Designing a nanobody against S-adenosylmethionine decarboxylase

The starting design is a 119-residue nanobody that sits on a mostly helical surface of its target, a bacterial S-adenosylmethionine decarboxylase proenzyme. Every structure here is predicted, and every outcome is computed from the modelled interface rather than measured.

Target sequence: MGKTQKNVGRHIVADLWGCNSEYLDDVSIVQEFMNNAARAANATVLNSVFHTFLPHGVSGAVIIAESHLAIHTWSELCLASIDIYTCGDKADPWKAFNYLKDAFQSKKHTVTELKRGIFEADENFDLQKNYKEQISG

Starting nanobody: QVQLQESGGGLVQPGGSLRLSCAASGFTISKYQMYWVRQAPEKGLEWVSTIMAKGNITYYKDSVKGRFTVSRDNAKNTLYLQMNSLKPEDAAQYYCATPLPGKNGKDYRGQGTQVTVSS

This is the structural model for those sequences.
Amino acid sequence: MGKTQKNVGRHIVADLWGCNSEYLDDVSIVQEFMNNAARAANATVLNSVFHTFLPHGVSGAVIIAESHLAIHTWSELCLASIDIYTCGDKADPWKAFNYLKDAFQSKKHTVTELKRGIFEADENFDLQKNYKEQISG
Amino acid sequence: QVQLQESGGGLVQPGGSLRLSCAASGFTISKYQMYWVRQAPEKGLEWVSTIMAKGNITYYKDSVKGRFTVSRDNAKNTLYLQMNSLKPEDAAQYYCATPLPGKNGKDYRGQGTQVTVSS
């Protein structure tokens, strides 16, 4: 009693199937969707990088103050595989997931949320305060 | 051929309301998500809101949620942004935009409409 399980971050891993293949092949559209999904999650976008593969496919990542989003597309399969990792209480990774699902016009999906950095702590534990104590000790 | 024309901007006092319109031609807005973005002087474009191709699914920047409402009228091929409780930080040139495949990644947007919030 008095201990509870905490986590540093939330990580959504998902496959979006039946997506609009024209969107999946367009690096500028994929980049815009990913940036807007981060913003819809209330995350702070810092930088992003995207790359087009031959003959098809886009891969990229958005760096946010709260961690990152990443994507790889297979337009020939109408598939986008995505990662949405957020830390802290401000950003909601499910809002980014729902944004991307809707933006890519996905017909079906698989999705799992992983809790990351799992540890036991007192109920009143403050991660930022204890981080400073760990560094100094 | 594809054109977006924004209108409805103007000068309002803090707390006031404006309704922006975006008339689209050359494509059918019901098939595409539509955005509102804004640009204040010496700033980059800032995403404000998205309405998905299914017209009742909407997303908002947190700072405007509860104050702004995006909607569309597919019969008139027109996108709207109702802006209530306007704040000085909302002052910007407002643009509507849409992602159209096969246009070299360019978002189509119009010339914008100016929203000014001052006492």

Numbering runs sequentially along each chain, with no antibody scheme. The binder's CDR1 lies against target E32, F33 and A103, its CDR2 covers the stretch from N98 to A103, and its CDR3 reaches E22, Y23, I29 and F33. In the framework, binder W47 rests on target N36, R39 and A40, while binder D62 hydrogen-bonds to target N42. Each round mutates the parent, meaning the best binder so far.

Round 1. What does adding a hydroxyl in CDR2 with A53S do?

Result: Predicted affinity falls sharply. Binder A53 only grazes target Q105, yet the serine variant cannot be placed reliably on the target. So faint a contact does not explain the loss.

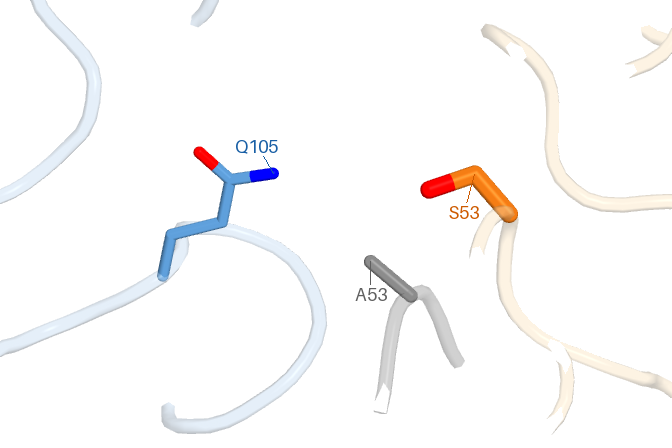
A53S beside target Q105, with the old side chain in gray, the new one in orange and the target in blue. The close-ups each come from a single predicted structure, whose polar contacts are dashed; the discussion ignores those that don't recur across predictions.

Round 2. How does T50L, a larger, nonpolar side chain in CDR2, fare?

Result: It is predicted to weaken binding greatly. Binder T50 lies against target Y99 and hydrogen-bonds to it, whereas leucine yields no dependable pose. The missing hydroxyl, the added bulk or both may be responsible.

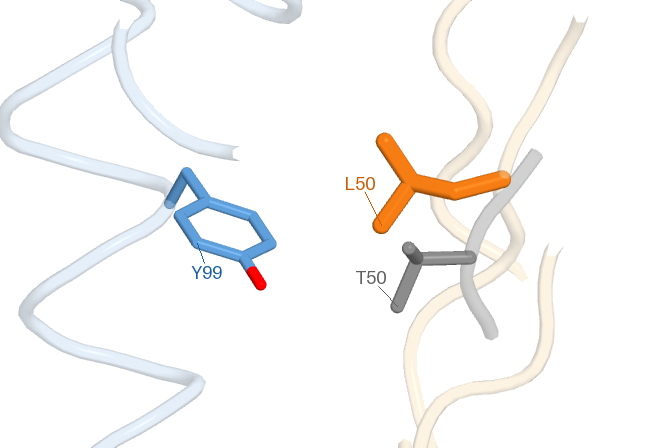
T50L with target Y99.

Round 3. What if M52L exchanges one hydrophobic CDR2 residue for another?

Result: The variant underperforms badly in silico. Binder M52 spreads across target Y99, D102 and A103, and with leucine the placement becomes uncertain. Methionine's flexible chain probably follows this surface better than a shorter, branched one.

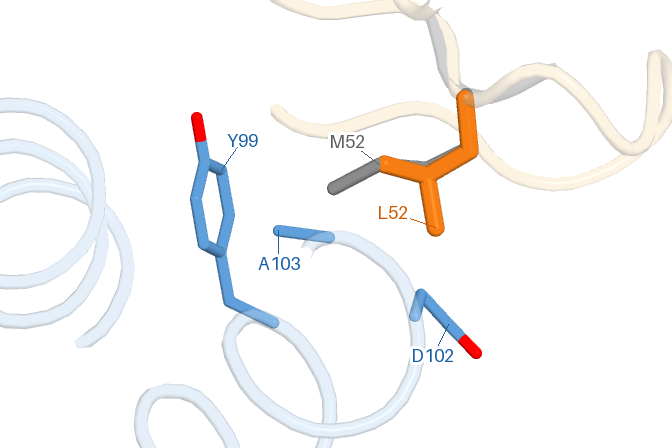
M52L laid onto the parent's pose, with target Y99, D102 and A103.

Round 4. What comes of enlarging a CDR2 ring with Y59W?

Result: This is expected to reduce affinity severely. Binder Y59 nestles against target N98 and Y99, hydrogen-bonding to their backbones and to D102. Tryptophan gives no convincing complex, perhaps because it cannot reproduce those bonds.

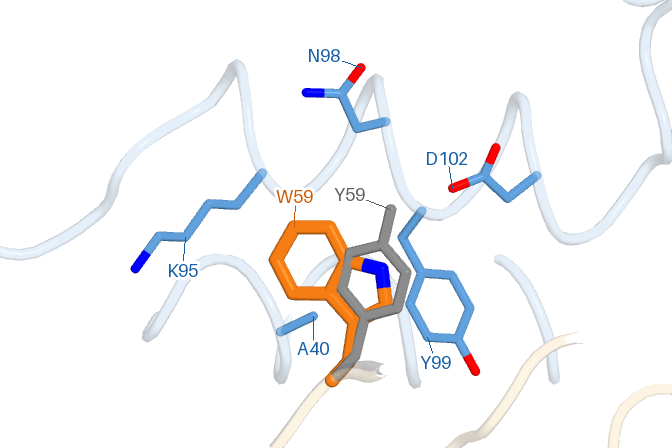
Y59W overlaid on the parent's pose, with target A40, K95, N98, Y99 and D102.

Round 5. And Y59F, which keeps the ring and drops its hydroxyl?

Result: Predicted affinity falls steeply, and the pose is again unreliable. Both replacements lack tyrosine's hydroxyl, suggesting that its hydrogen bonding matters and an aromatic ring alone is insufficient.

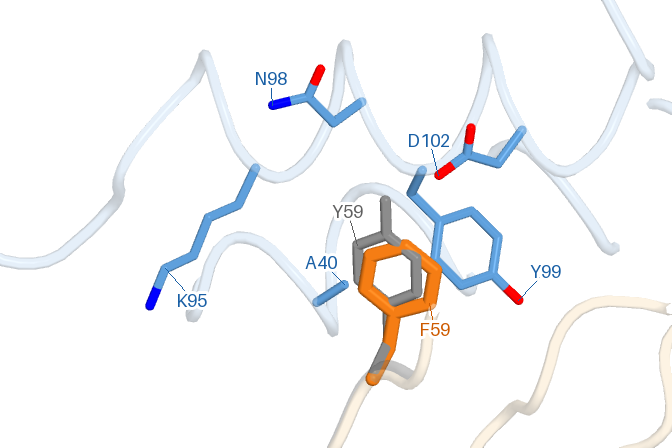
Y59F overlaid on the parent's pose, with target A40, K95, N98, Y99 and D102.

Round 6. What happens when I57S makes a CDR2 residue small and polar?

Result: The mutation is expected to enhance affinity and is carried forward. Isoleucine leans on target D102, while serine hydrogen-bonds to it. A carboxylate plausibly prefers a hydroxyl neighbour to a hydrocarbon.

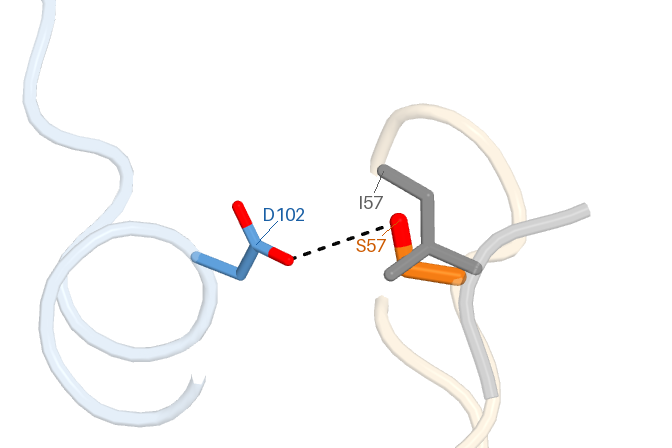
I57S with target D102.

Round 7. How does the new parent respond to Y35H in CDR1?

Result: The change is expected to hurt greatly. In this parent, binder Y35 both presses on target E32 and hydrogen-bonds to it. Histidine gives no trustworthy pose, possibly because its smaller ring falls short.

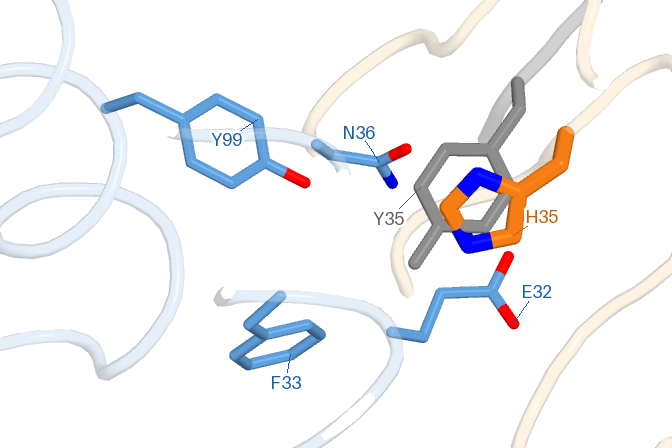
Y35H amid target E32, F33, N36 and Y99.

Round 8. What does replacing a CDR3 proline through P99I bring?

Result: Predicted affinity rises, and this variant becomes the parent. Proline contacts target F33, whereas isoleucine settles against S28, I29 and E32. Broader coverage of that helix may help, as may freeing the backbone from proline's ring.

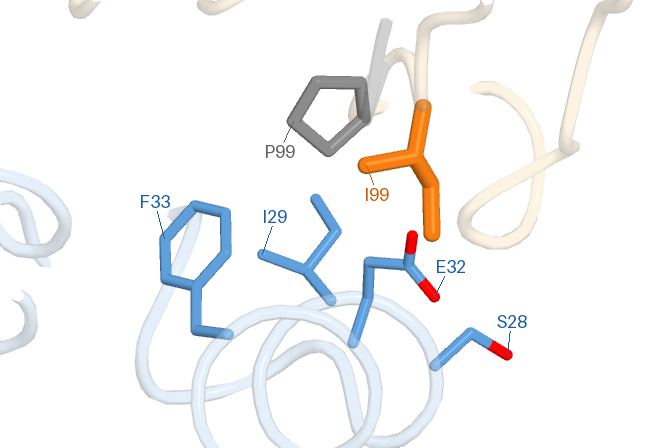
P99I with target S28, I29, E32 and F33.

Round 9. What if Q33T shortens a CDR1 side chain?

Result: It is predicted to weaken binding substantially. Binder Q33 rests on target F33, and the threonine variant finds no clear placement. A short, branched residue may lack the necessary reach.

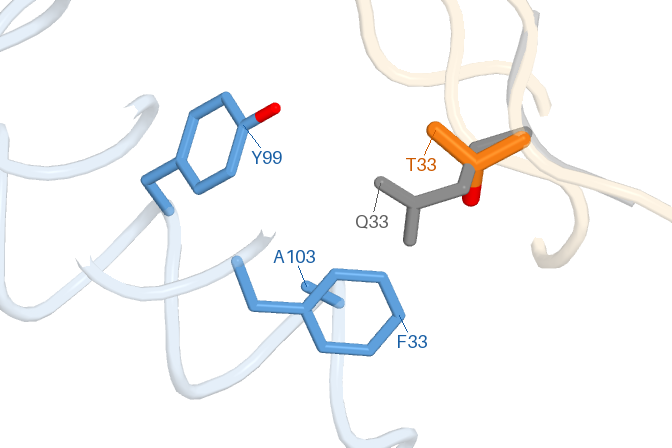
Q33T laid onto the parent's pose, with target F33, Y99 and A103.

Round 10. And Q33E, which preserves the length and adds a charge?

Result: It underperforms by a wide margin in silico, again without a reliable pose. Glutamate cannot donate hydrogen bonds as glutamine does, and burying its charge beside target F33 is probably costly.

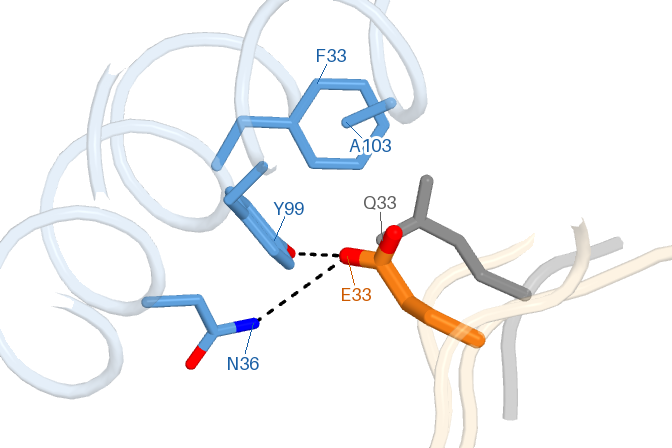
Q33E with target F33, N36, Y99 and A103.

Round 11. What does removing a CDR1 hydroxyl with Y32F do?

Result: Predicted affinity falls a long way. Either ring merely brushes target Y23, so the contacts leave this loss unexplained.

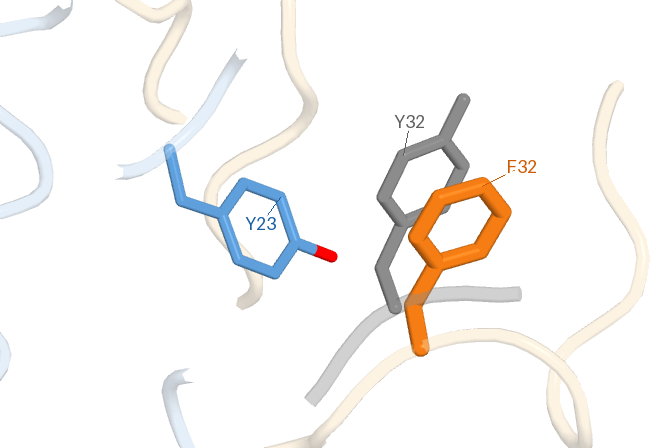
Y32F near target Y23.

Round 12. How does the same exchange fare further along CDR1, as Y35F?

Result: It is expected to reduce affinity sharply. Binder Y35 sits against target E32, while phenylalanine leaves the pose uncertain. The hydroxyl seems important, although this parent shows no hydrogen bond from it to the target.

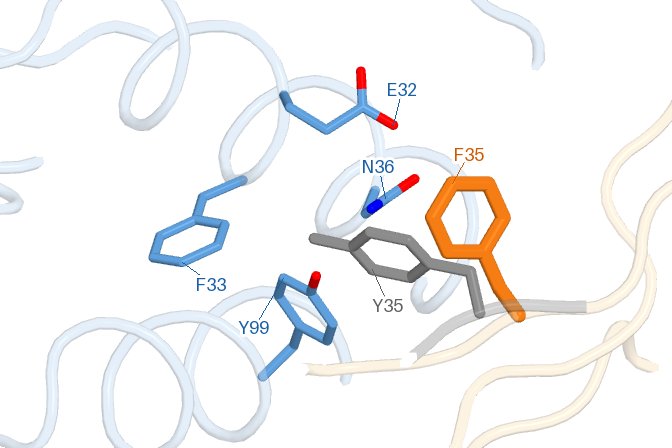
Y35F amid target E32, F33, N36 and Y99.

Round 13. What if I99S trades the CDR3 isoleucine for serine?

Result: Predicted affinity is about unchanged, and the parent keeps I99. Serine gives up the packing on target S28, I29 and E32, only skimming the latter two. The gain in round 8 may therefore owe more to removing proline than to isoleucine's contacts.

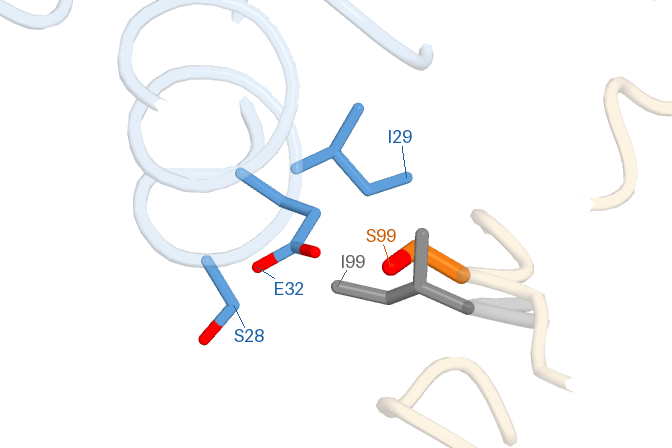
I99S with target S28, I29 and E32.

Round 14. What follows from reversing a CDR3 charge with D107K?

Result: The variant outperforms the parent in silico and replaces it. Aspartate puts a negative charge near target E32, whereas lysine forms a salt bridge with it. Turning repulsion into attraction is the likely benefit.

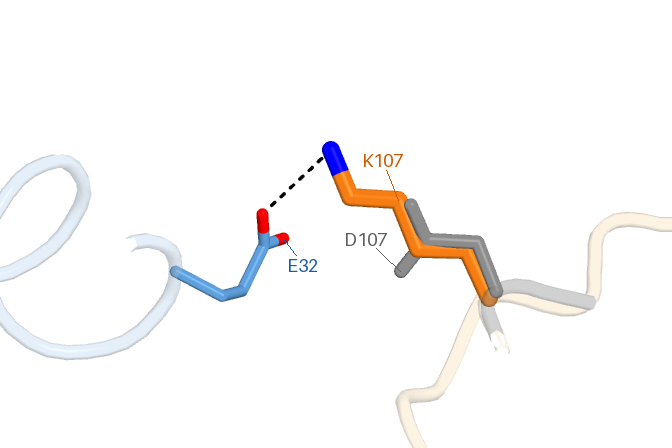
D107K with target E32.

Round 15. How about trimming a hydrophobic CDR3 residue with L100V?

Result: Predicted affinity holds roughly steady, so L100 stays. Both residues hardly reach target I29. Elsewhere, binder P101 gains contact with target I29, while binder Y59 loses contact with target A40.

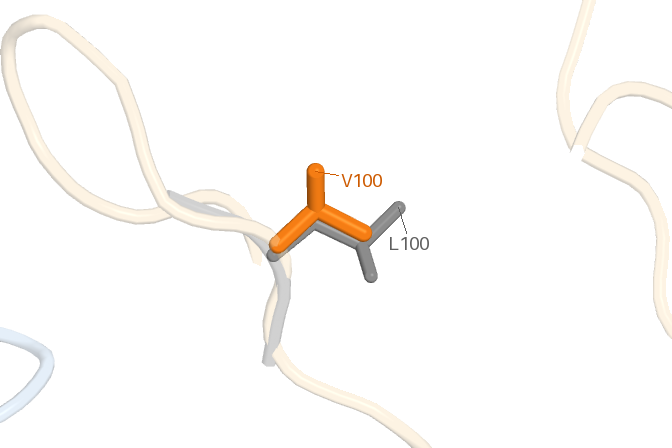
L100V, with no target residue close enough to draw.

Round 16. What does a larger CDR1 ring, Y32W, offer?

Result: It is expected to hurt. Tryptophan lies against target Y23, which tyrosine only grazes, and binder P101 picks up target I29. These added contacts do not account for the decline, a reminder that more contact need not improve a design.

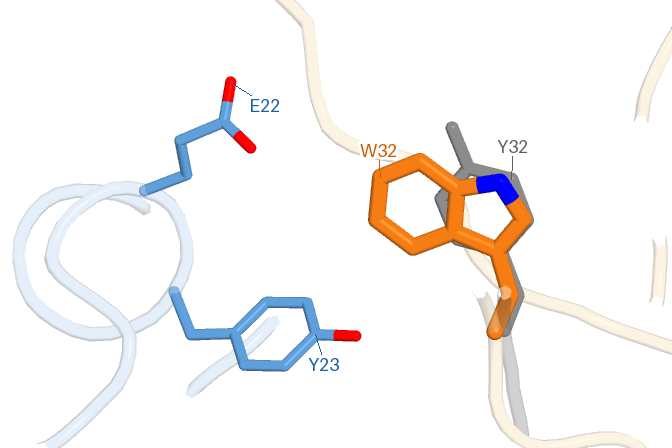
Y32W with target E22 and Y23.

Round 17. What if Q33N keeps the CDR1 amide on a shorter chain?

Result: This is predicted to weaken binding. Glutamine here contacts target F33 and hydrogen-bonds to Y99, while asparagine bonds to the backbone of target A103 instead. Binder W47 gains contact with target N36, but binder Y35 loses its packing on target E32, and binder D62 its salt bridge to target K95. The shorter reach seems to shift the wider interface.

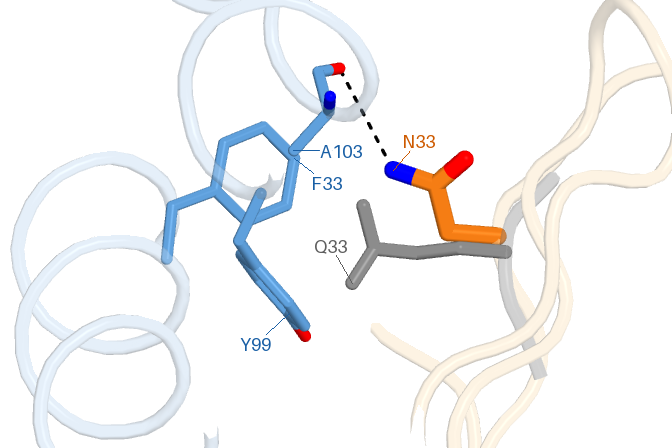
Q33N with target F33, Y99 and A103.

Round 18. How does Y35H in CDR1 fare now that the parent carries I99 and K107?

Result: Predicted affinity again falls heavily. Tyrosine's packing on target E32 gives way to glancing contacts with E32, N36 and Y99, and binder T50 loses its hydrogen bond to target Y99. Tyrosine may thus also support neighbouring contacts.

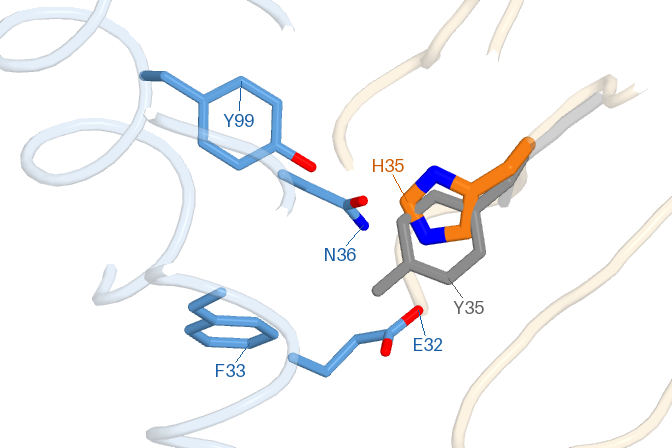
Y35H with target E32, F33, N36 and Y99.

The best design overall is I57S/P99I/D107K, from round 14. It far outperforms the start in silico, and its interface is predicted with confidence.

Final nanobody: QVQLQESGGGLVQPGGSLRLSCAASGFTISKYQMYWVRQAPEKGLEWVSTIMAKGNSTYYKDSVKGRFTVSRDNAKNTLYLQMNSLKPEDAAQYYCATILPGKNGKKYRGQGTQVTVSS

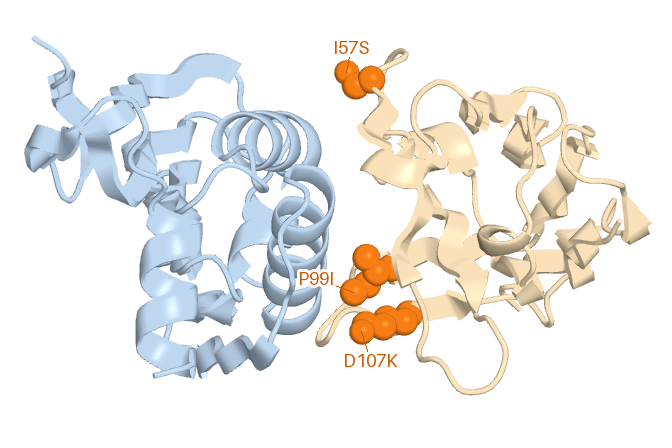
The final complex, with the target in pale blue, the binder in pale orange and the I57S/P99I/D107K side chains as orange spheres.

What, then, does this target want from a binder? The predictions favor a close fit around target F33, Y99 and D102: a long, neutral amide at binder position 33, threonine at 50, flexible methionine at 52 and tyrosine, hydroxyl included, at 59. They also favor suitable partners for the target's acids, with binder S57 donating a hydrogen bond to D102, and binder Y35 and K107 meeting E32. Binder position 99 accepts isoleucine or serine in place of proline, while position 32 prefers tyrosine for unclear reasons. Binder W47, D62, P101 and the G105 backbone, which bonds to target D26, add contacts whose importance is untested.

The predictions argue against a negative charge near target E32, stripping hydroxyls from binder Y32, Y35 or Y59, and assuming that a similar side chain will serve at binder positions 33, 52 or 53.